# Fitting an antibody to a charged patch on a core-binding domain

A protein surface that mixes lysines, glutamates and histidines with a few hydrophobic side chains poses an awkward chemical problem. Charged groups are comfortable in water, so a binder that covers them must offer something in return, while still fitting the nonpolar atoms in between. Here that surface belongs to a bacterial core-binding (CB) domain-containing protein, and the binder is an antibody Fv with heavy and light chains.

All structures and outcomes below are computed, and none has been measured. Residues are numbered sequentially along each chain, rather than by an antibody numbering scheme.

Target sequence: MSKPKLLDQMRDAIRVRHYSMRTEEAYVYWIKRFIFYHEKRHPLHMGEQEVSKFLSHLAVEGKVSASTQNQALSALLFLYQEVLKQELNWINNVKRAKKPSHSPLGH

Starting design: VH: QVQLQQSGPELVRPGVSVKISCKGSGYDFDYSNMHWVKQSHAKSLEWIGVFYIHLDDTNYNQKFKGRATMTVDKSSSTAYMELARLTSEDSAIYYCARALETRGTYYRMDYWGQGTSVTVSS VL: DIVLTQSPASLAVSLGQRATISCRASESFSKDGQERLNWFQQKPGQPPKLLISAASKLESGVPARFIGSGSGTDFSLNIHPVEEDDTAMYFCQQNFNMTATFGGGTKLEIK

The two are predicted to dock like this:
Amino acid sequence: MSKPKLLDQMRDAIRVRHYSMRTEEAYVYWIKRFIFYHEKRHPLHMGEQEVSKFLSHLAVEGKVSASTQNQALSALLFLYQEVLKQELNWINNVKRAKKPSHSPLGH
Amino acid sequence: QVQLQQSGPELVRPGVSVKISCKGSGYDFDYSNMHWVKQSHAKSLEWIGVFYIHLDDTNYNQKFKGRATMTVDKSSSTAYMELARLTSEDSAIYYCARALETRGTYYRMDYWGQGTSVTVSS
Amino acid sequence: DIVLTQSPASLAVSLGQRATISCRASESFSKDGQERLNWFQQKPGQPPKLLISAASKLESGVPARFIGSGSGTDFSLNIHPVEEDDTAMYFCQQNFNMTATFGGGTKLEIK
Repeated sequence: MSKPKLLDQMRDAIRVRHYSMRTEEAYVYWIKRFIFYHEKRHPLHMGEQEVSKFLSHLAVEGKVSASTQNQALSALLFLYQEVLKQELNWINNVKRAKKPSHSPLGH
Repeated sequence: QVQLQQSGPELVRPGVSVKISCKGSGYDFDYSNMHWVKQSHAKSLEWIGVFYIHLDDTNYNQKFKGRATMTVDKSSSTAYMELARLTSEDSAIYYCARALETRGTYYRMDYWGQGTSVTVSS
Repeated sequence: DIVLTQSPASLAVSLGQRATISCRASESFSKDGQERLNWFQQKPGQPPKLLISAASKLESGVPARFIGSGSGTDFSLNIHPVEEDDTAMYFCQQNFNMTATFGGGTKLEIK
């Protein structure tokens, strides 16, 4: 029997935990972006360094908001912890996206 | 004891399709990538594309997009490449080549099949 | 589009001497500190065999007399000392933007 596709495993893990369809779509989006950023390497062959580089890329080159970068981080933590059953022990040297100079109401 | 066994020679007429098989053994087929490469009469090598098996996804050389179709049957550890609308310029040897992803050595095609000769004649 | 230009197209080298094969890329490409250039040997009637990856990393089972070097756009394969068994075609290959390109090949003959 062949192994399930990674993205199918991702979707199944999200659905079992009763996350919203919007969360499922966002997480799958970020996992695809992460894989494509690293030239379609399998996440089992990647780890903390690759996650850190991708998140820094989002902030520096992608110029995404802090909330967007945090969403990407959440998706990647879910992938490694819940789908791959690996702990990301330490993510360092991440260049963080800048927050707005004031907090919008409704943060 | 990695092996890539390709299907036998093909003699076909112009305008038809050919489908070449490549069976992998001795390694984890599902966590590898399969490349396809054409070698013409002048001995030049052209990359056709890659099938990322664990993603069920492909990337094609633009020259072959729309004519080449790569597929995989994971249950038999077999990759396929179909080339359509053949002309005499498609007469060549076609190779499959696997790659295992390692850090910093992408598209490291370390094991190749024996090649499949395709001859397109009127 | 990456173009790999190999030179010379053919050479004949005396046994025990040095063979030098050049590969020039139209654009430089590296990621994560790694050059994306490989070298292949193809003996008559055989598929290509990987010799060198990442410009200079010797593949397992390949003799140490094969030496890859270079960076950016200029790369070379040196074979010293040349042995009878080295008669083959040699190809460089680079990947860029998830595609692959081969050089035109160099035929090495032993005098």

At the start, heavy CDR-H1 and CDR-H2 face the target's N-terminal Lys3 and Lys5 and its loop around Lys40 and His42. CDR-H3 reaches target Arg41 and Glu50, and the light chain meets target Tyr37, Glu39, Lys40 and Lys53. Each variant is built on the current lead and compared with it.

## Heavy Tyr31→Asp and light Lys31→Pro

With heavy Tyr31→Asp and light Lys31→Pro, the modelled interaction gets stronger, and this variant becomes the current lead. The tyrosine lay against target Lys3, His42 and Leu44. Aspartate keeps the Leu44 contact, forms a salt bridge with Lys3 and makes a backbone hydrogen bond to target His45.

Proline gives up the lysine's hydrogen bond to the target Tyr37 backbone, and light Asp32 loses its salt bridge with target Lys53. The new charge pair plausibly outweighs these losses, though neither change is tested alone.

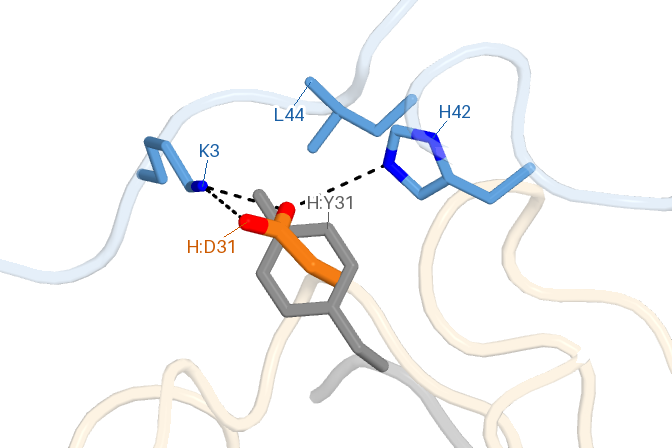
Heavy Tyr31→Asp beside target Lys3, His42 and Leu44, with the old side chain in gray, the new one in orange and target residues in blue. Dashes in these pictures mark polar contacts in a single prediction; some don't hold up in repeat predictions, and the text doesn't count them.

## Heavy Leu55→Val

Heavy Leu55→Val leaves the modelled interaction about the same, so leucine stays. Leucine touches target Ile35 and Lys40, while the shorter valine touches Ile35 and Phe36. Heavy Asn59 picks up a hydrogen bond to Lys40. Either aliphatic side chain seems able to cover this hydrophobic spot.

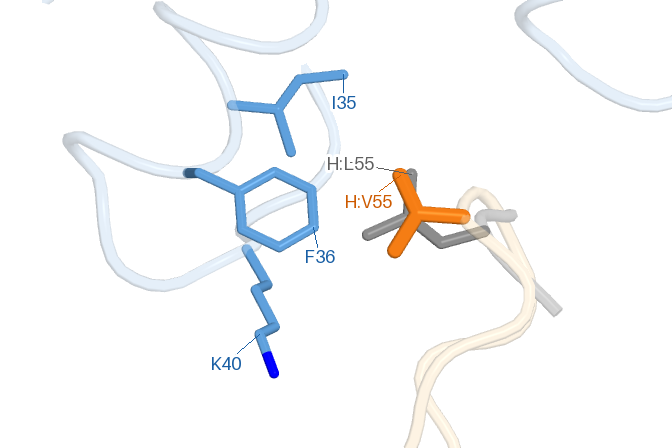
Heavy Leu55→Val with target Ile35, Phe36 and Lys40.

## Heavy Tyr106→Phe

Heavy Tyr106→Phe makes no real difference to predicted binding, and the current lead stands. Both rings rest against target Glu39 and Arg41, and the Asn59 hydrogen bond appears again. The tyrosine hydroxyl evidently adds little here.

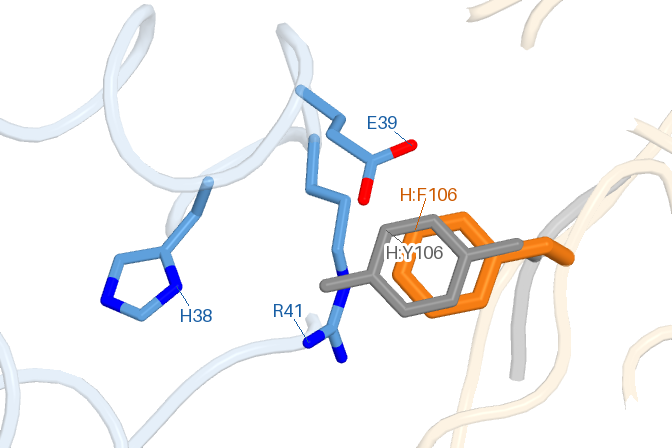
Heavy Tyr106→Phe with target His38, Glu39 and Arg41.

## Heavy Leu100→Asn and light Pro31→Lys

The variant carrying heavy Leu100→Asn and light Pro31→Lys is expected to be a stronger binder, and it takes over as the current lead. The restored lysine again donates a hydrogen bond to the target Tyr37 backbone, which proline cannot do, and light Asp32 returns to target Lys53.

Asparagine only grazes target His45, where leucine sat snugly, but neighboring heavy Glu101 gains a backbone hydrogen bond to that histidine. Either change, or both, could account for the gain.

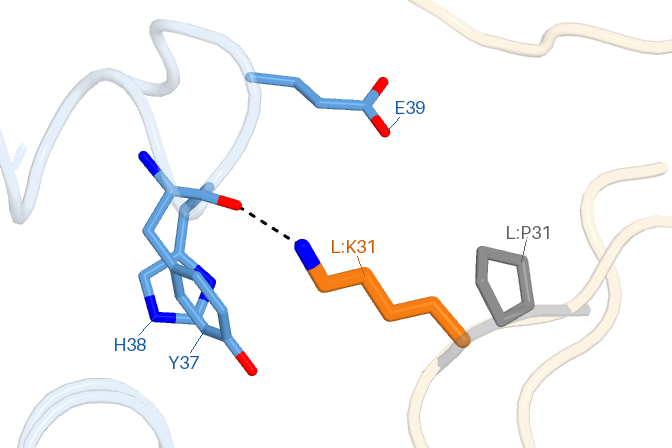
Light Pro31→Lys with target Tyr37, His38 and Glu39.

## Heavy His54→Glu and light Arg36→Lys

Combining heavy His54→Glu with light Arg36→Lys makes the modelled interaction weaker. The histidine touched target Leu6 and His42, hydrogen-bonded to the target Lys40 backbone and made a backbone-to-backbone hydrogen bond with Leu6. Glutamate keeps only the His42 contact. The antibody shifts on the target, and heavy Asp28 and Asp31 lose their salt bridges with Lys3.

Light Lys36 still pairs with target Glu39, so suspicion falls mainly on placing a carboxylate beside a leucine and a backbone carbonyl.

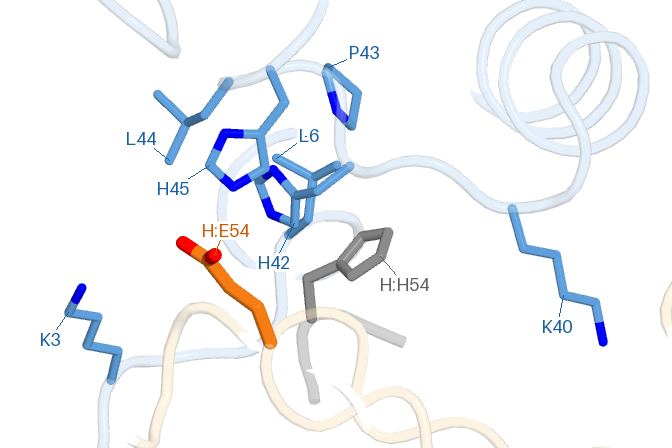
Heavy His54→Glu with target residues including Leu6, Lys40 and His42.

## Heavy Thr102→Arg and Tyr106→Trp

Heavy Thr102→Arg plus Tyr106→Trp gives what is expected to be a weaker binder. Arginine keeps threonine's contact with target His45 and adds a hydrogen bond to the target Leu44 backbone. Tryptophan covers target Glu39 and Arg41, as tyrosine did. The contacts do not explain the decline.

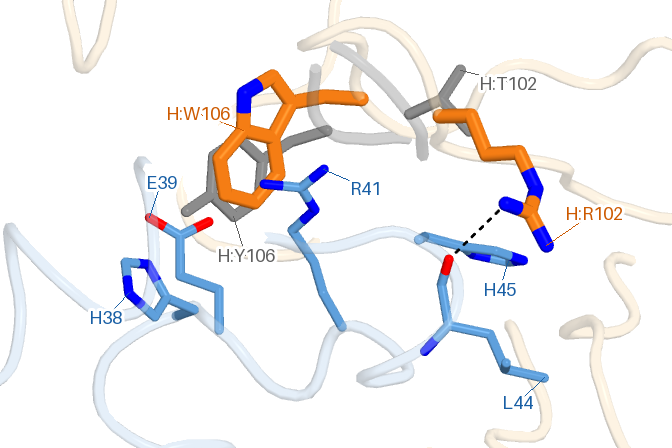
Heavy Tyr106→Trp and Thr102→Arg with target His38, Glu39, Arg41, Leu44 and His45.

## Heavy Asp30→Thr and Gly104→Met

After heavy Asp30→Thr and Gly104→Met, the modelled interaction weakens. Aspartate sat against target Lys3, which threonine merely brushes. Methionine engages target Arg41 and Glu50 no more than glycine did. Heavy His54 also loses its hold on target Leu6, so the cost may lie partly away from the changed positions.

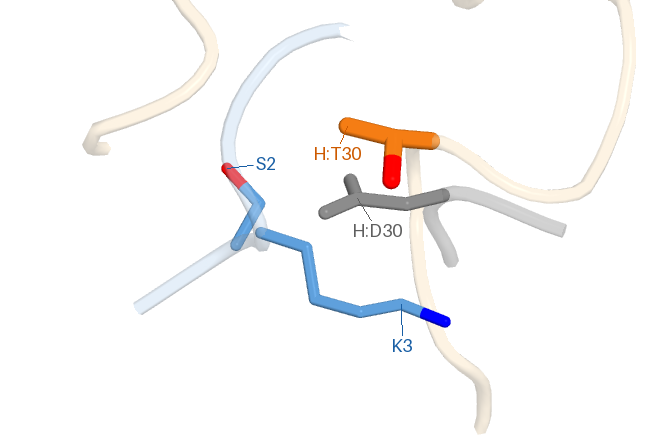
Heavy Asp30→Thr with target Ser2 and Lys3.

## Heavy Gly104→Asn and light Arg36→Lys

With heavy Gly104→Asn and light Arg36→Lys, the antibody is expected to be a much weaker binder. The light-chain salt bridge to target Glu39 survives, and heavy position 104 still hardly meets the target. However, heavy Glu101 lets go of target Arg41, and heavy Thr102 leaves target His45.

Glycine may permit a CDR-H3 shape that larger residues disturb. Lysine may also be a poor substitute for arginine, since both variants containing it fall back.

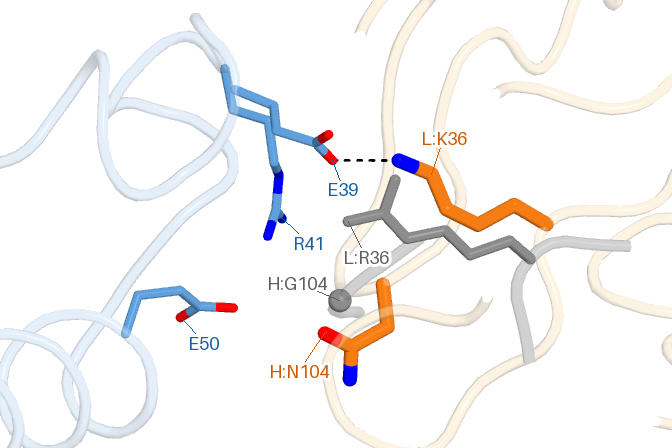
Light Arg36→Lys and heavy Gly104→Asn with target Glu39, Arg41 and Glu50.

## Heavy Leu55→Phe and light Met98→Ala

The modelled interaction gets much weaker with heavy Leu55→Phe and light Met98→Ala. Methionine lay along target Glu39 and Lys40, and the small alanine makes no lasting contact. Phenylalanine keeps leucine's partners, target Ile35 and Lys40, but adjacent heavy His54 loses its hydrogen bonds to the target backbone. Lost packing on the light side and crowding on the heavy side are both plausible causes.

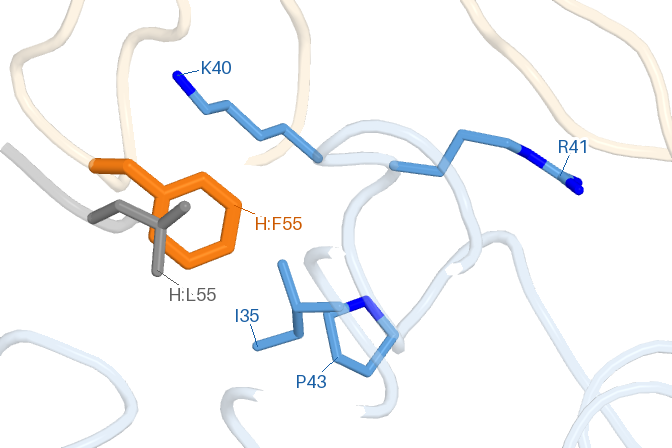
Heavy Leu55→Phe with target Ile35, Lys40, Arg41 and Pro43.

## Heavy Asp56→Val and Thr102→Leu

Heavy Asp56→Val together with Thr102→Leu is expected to bind more weakly. Valine swaps a glancing contact with target Lys5 for packing against target Pro4, and leucine meets target His45 as threonine did. Meanwhile, heavy Asp31 loses its salt bridge to target Lys3, and heavy His54 its backbone bond to target Leu6. The added hydrophobic contact apparently does not compensate.

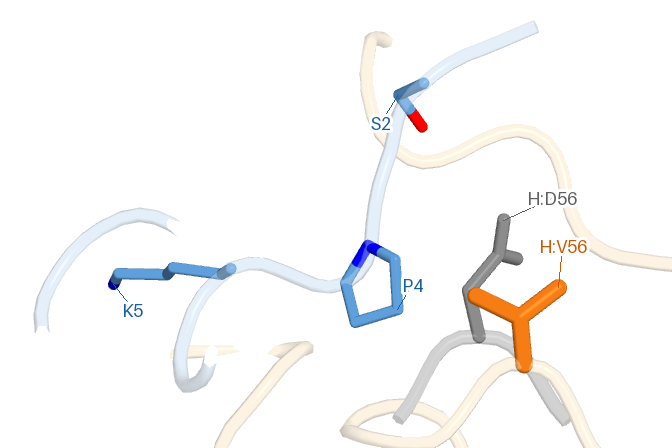
Heavy Asp56→Val with target Ser2, Pro4 and Lys5.

## Heavy Asn100→Asp

On its own, heavy Asn100→Asp makes the modelled interaction weaker. Both side chains only skim target His45, but heavy Glu101 loses its backbone bond to that residue, and heavy His54 slips off target Leu6. The shapes are nearly identical, so the likely problem is an extra negative charge next to Glu101 with no clear partner.

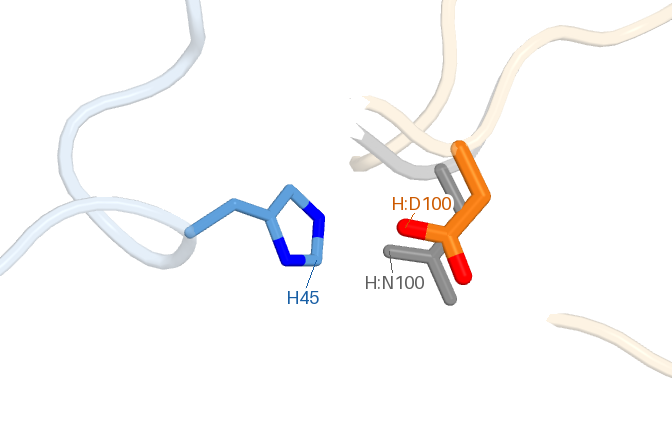
Heavy Asn100→Asp with target His45.

## Heavy Asp28→Asn and Asp56→Val

A weaker binder is expected from heavy Asp28→Asn with Asp56→Val. Neutral asparagine cannot keep the salt bridge to target Lys3, and valine trades its predecessor's light touch on target Lys5 for Met1 and Pro4. Heavy Asp30 turns from Lys3 to Lys5.

As in the earlier Val56 variant, the Asp31 salt bridge and the His54 backbone bond to target Leu6 disappear. That recurrence suggests valine unsettles the target's N-terminal segment.

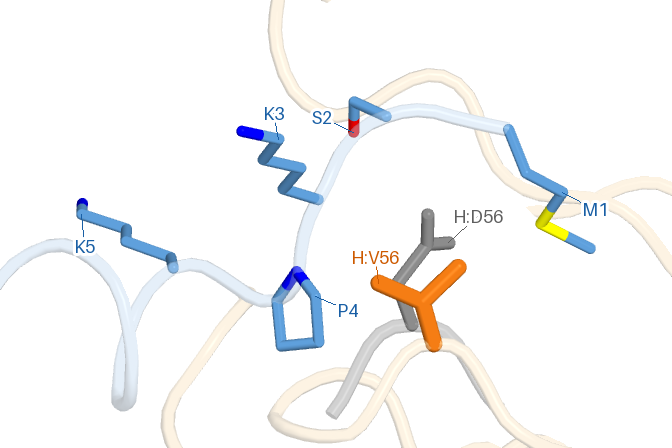
Heavy Asp56→Val with target Met1, Ser2, Lys3, Pro4 and Lys5.

## Heavy His54→Phe

With heavy His54→Phe alone, the modelled interaction gets stronger, making this the current lead. Phenylalanine gives up the hydrogen bond to the target Lys40 backbone but keeps the backbone pairing with Leu6. Its ring still touches target Leu6 and His42, and now also reaches Ile35, Arg41 and Pro43.

Heavy Asp31 gains a hydrogen bond to His42, though backbone bonds to target His45 are lost. This largely nonpolar pocket appears to value a well-fitted ring over polar groups, consistent with the glutamate variant.

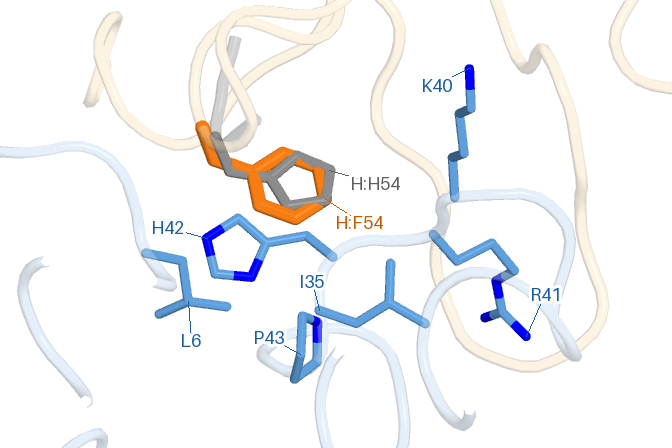
Heavy His54→Phe with target Leu6, Ile35, Lys40, Arg41, His42 and Pro43.

## Heavy Asp31→Ser and Phe54→Trp

Heavy Asp31→Ser and Phe54→Trp together are expected to make a far weaker binder. Serine loses the salt bridge to target Lys3, the hydrogen bond to His42 and the packing on Leu44. Tryptophan touches the same pocket residues as phenylalanine but loses the backbone bond to target Leu6, and heavy Leu55 comes off target Ile35. The ring may be too large, though its effect cannot be separated from the missing charge.

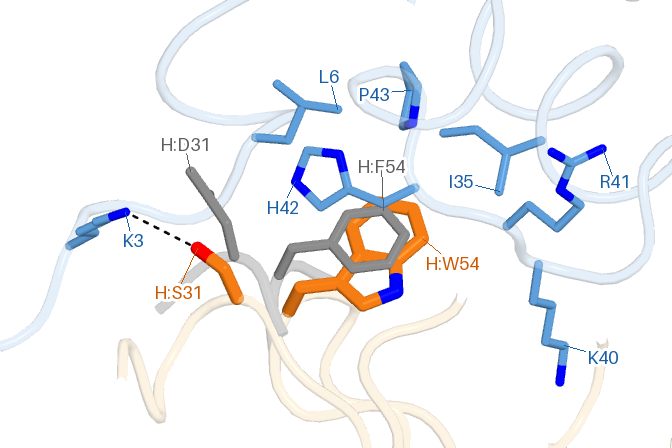
Heavy Phe54→Trp and Asp31→Ser with target residues including Lys3, Leu6, Ile35 and His42.

## Heavy Asp57→Tyr and Tyr106→Ile

Under heavy Asp57→Tyr and Tyr106→Ile, the modelled interaction gets far weaker. Tyr57 lies against target Phe36 and Lys40, but sacrifices the Lys40 salt bridge. Isoleucine still meets target Glu39 and Arg41, though without a flat ring. Heavy Asp28 switches from target Lys3 to Lys5, and heavy Asp30 loses its contacts with Ser2 and Lys3. The lost charge pair is a likely contributor, and the lost ring may be another.

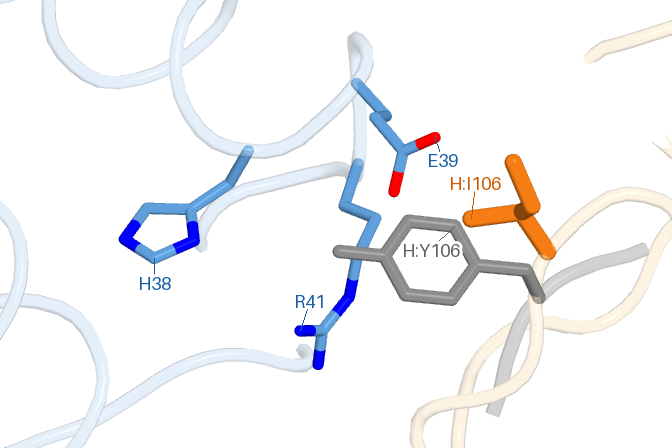
Heavy Tyr106→Ile with target His38, Glu39 and Arg41.

## The final design

The best design carries heavy Tyr31→Asp, His54→Phe and Leu100→Asn, with the light chain back at its starting sequence. It is expected to be a much stronger binder than the starting design, and its interface is predicted with confidence.

Final design: VH: QVQLQQSGPELVRPGVSVKISCKGSGYDFDDSNMHWVKQSHAKSLEWIGVFYIFLDDTNYNQKFKGRATMTVDKSSSTAYMELARLTSEDSAIYYCARANETRGTYYRMDYWGQGTSVTVSS VL: DIVLTQSPASLAVSLGQRATISCRASESFSKDGQERLNWFQQKPGQPPKLLISAASKLESGVPARFIGSGSGTDFSLNIHPVEEDDTAMYFCQQNFNMTATFGGGTKLEIK

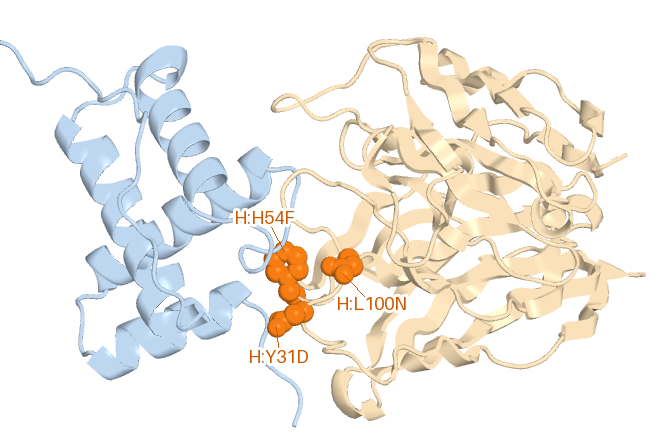
The whole final complex, with the target in pale blue, the binder in pale orange and side chains that differ from the start as orange spheres.

## What this target wants

The predictions favor a phenylalanine at heavy position 54, filling the pocket formed by target Leu6, Ile35, Arg41, His42 and Pro43 while its backbone pairs with Leu6. Beside it, heavy 55 suits leucine or valine. Heavy 106 accepts tyrosine or phenylalanine over target Glu39 and Arg41, and light Met98 supplies a long side chain along Glu39 and Lys40.

Around this packing, they favor complementary charges: heavy Asp28 and Asp31 at target Lys3, heavy Asp57 at Lys40, heavy Arg103 at Glu48, light Arg36 at Glu39 and light Asp32 at Lys53. Light Lys31 adds a hydrogen bond to the target Tyr37 backbone.

The clearest thing to avoid is a negative charge at heavy 100. Other warnings come from paired changes and are less certain: glutamate or tryptophan at heavy 54, valine at heavy 56, larger residues at heavy 102 and 104, shortening light Met98, and removing the aspartates that face the target's lysines.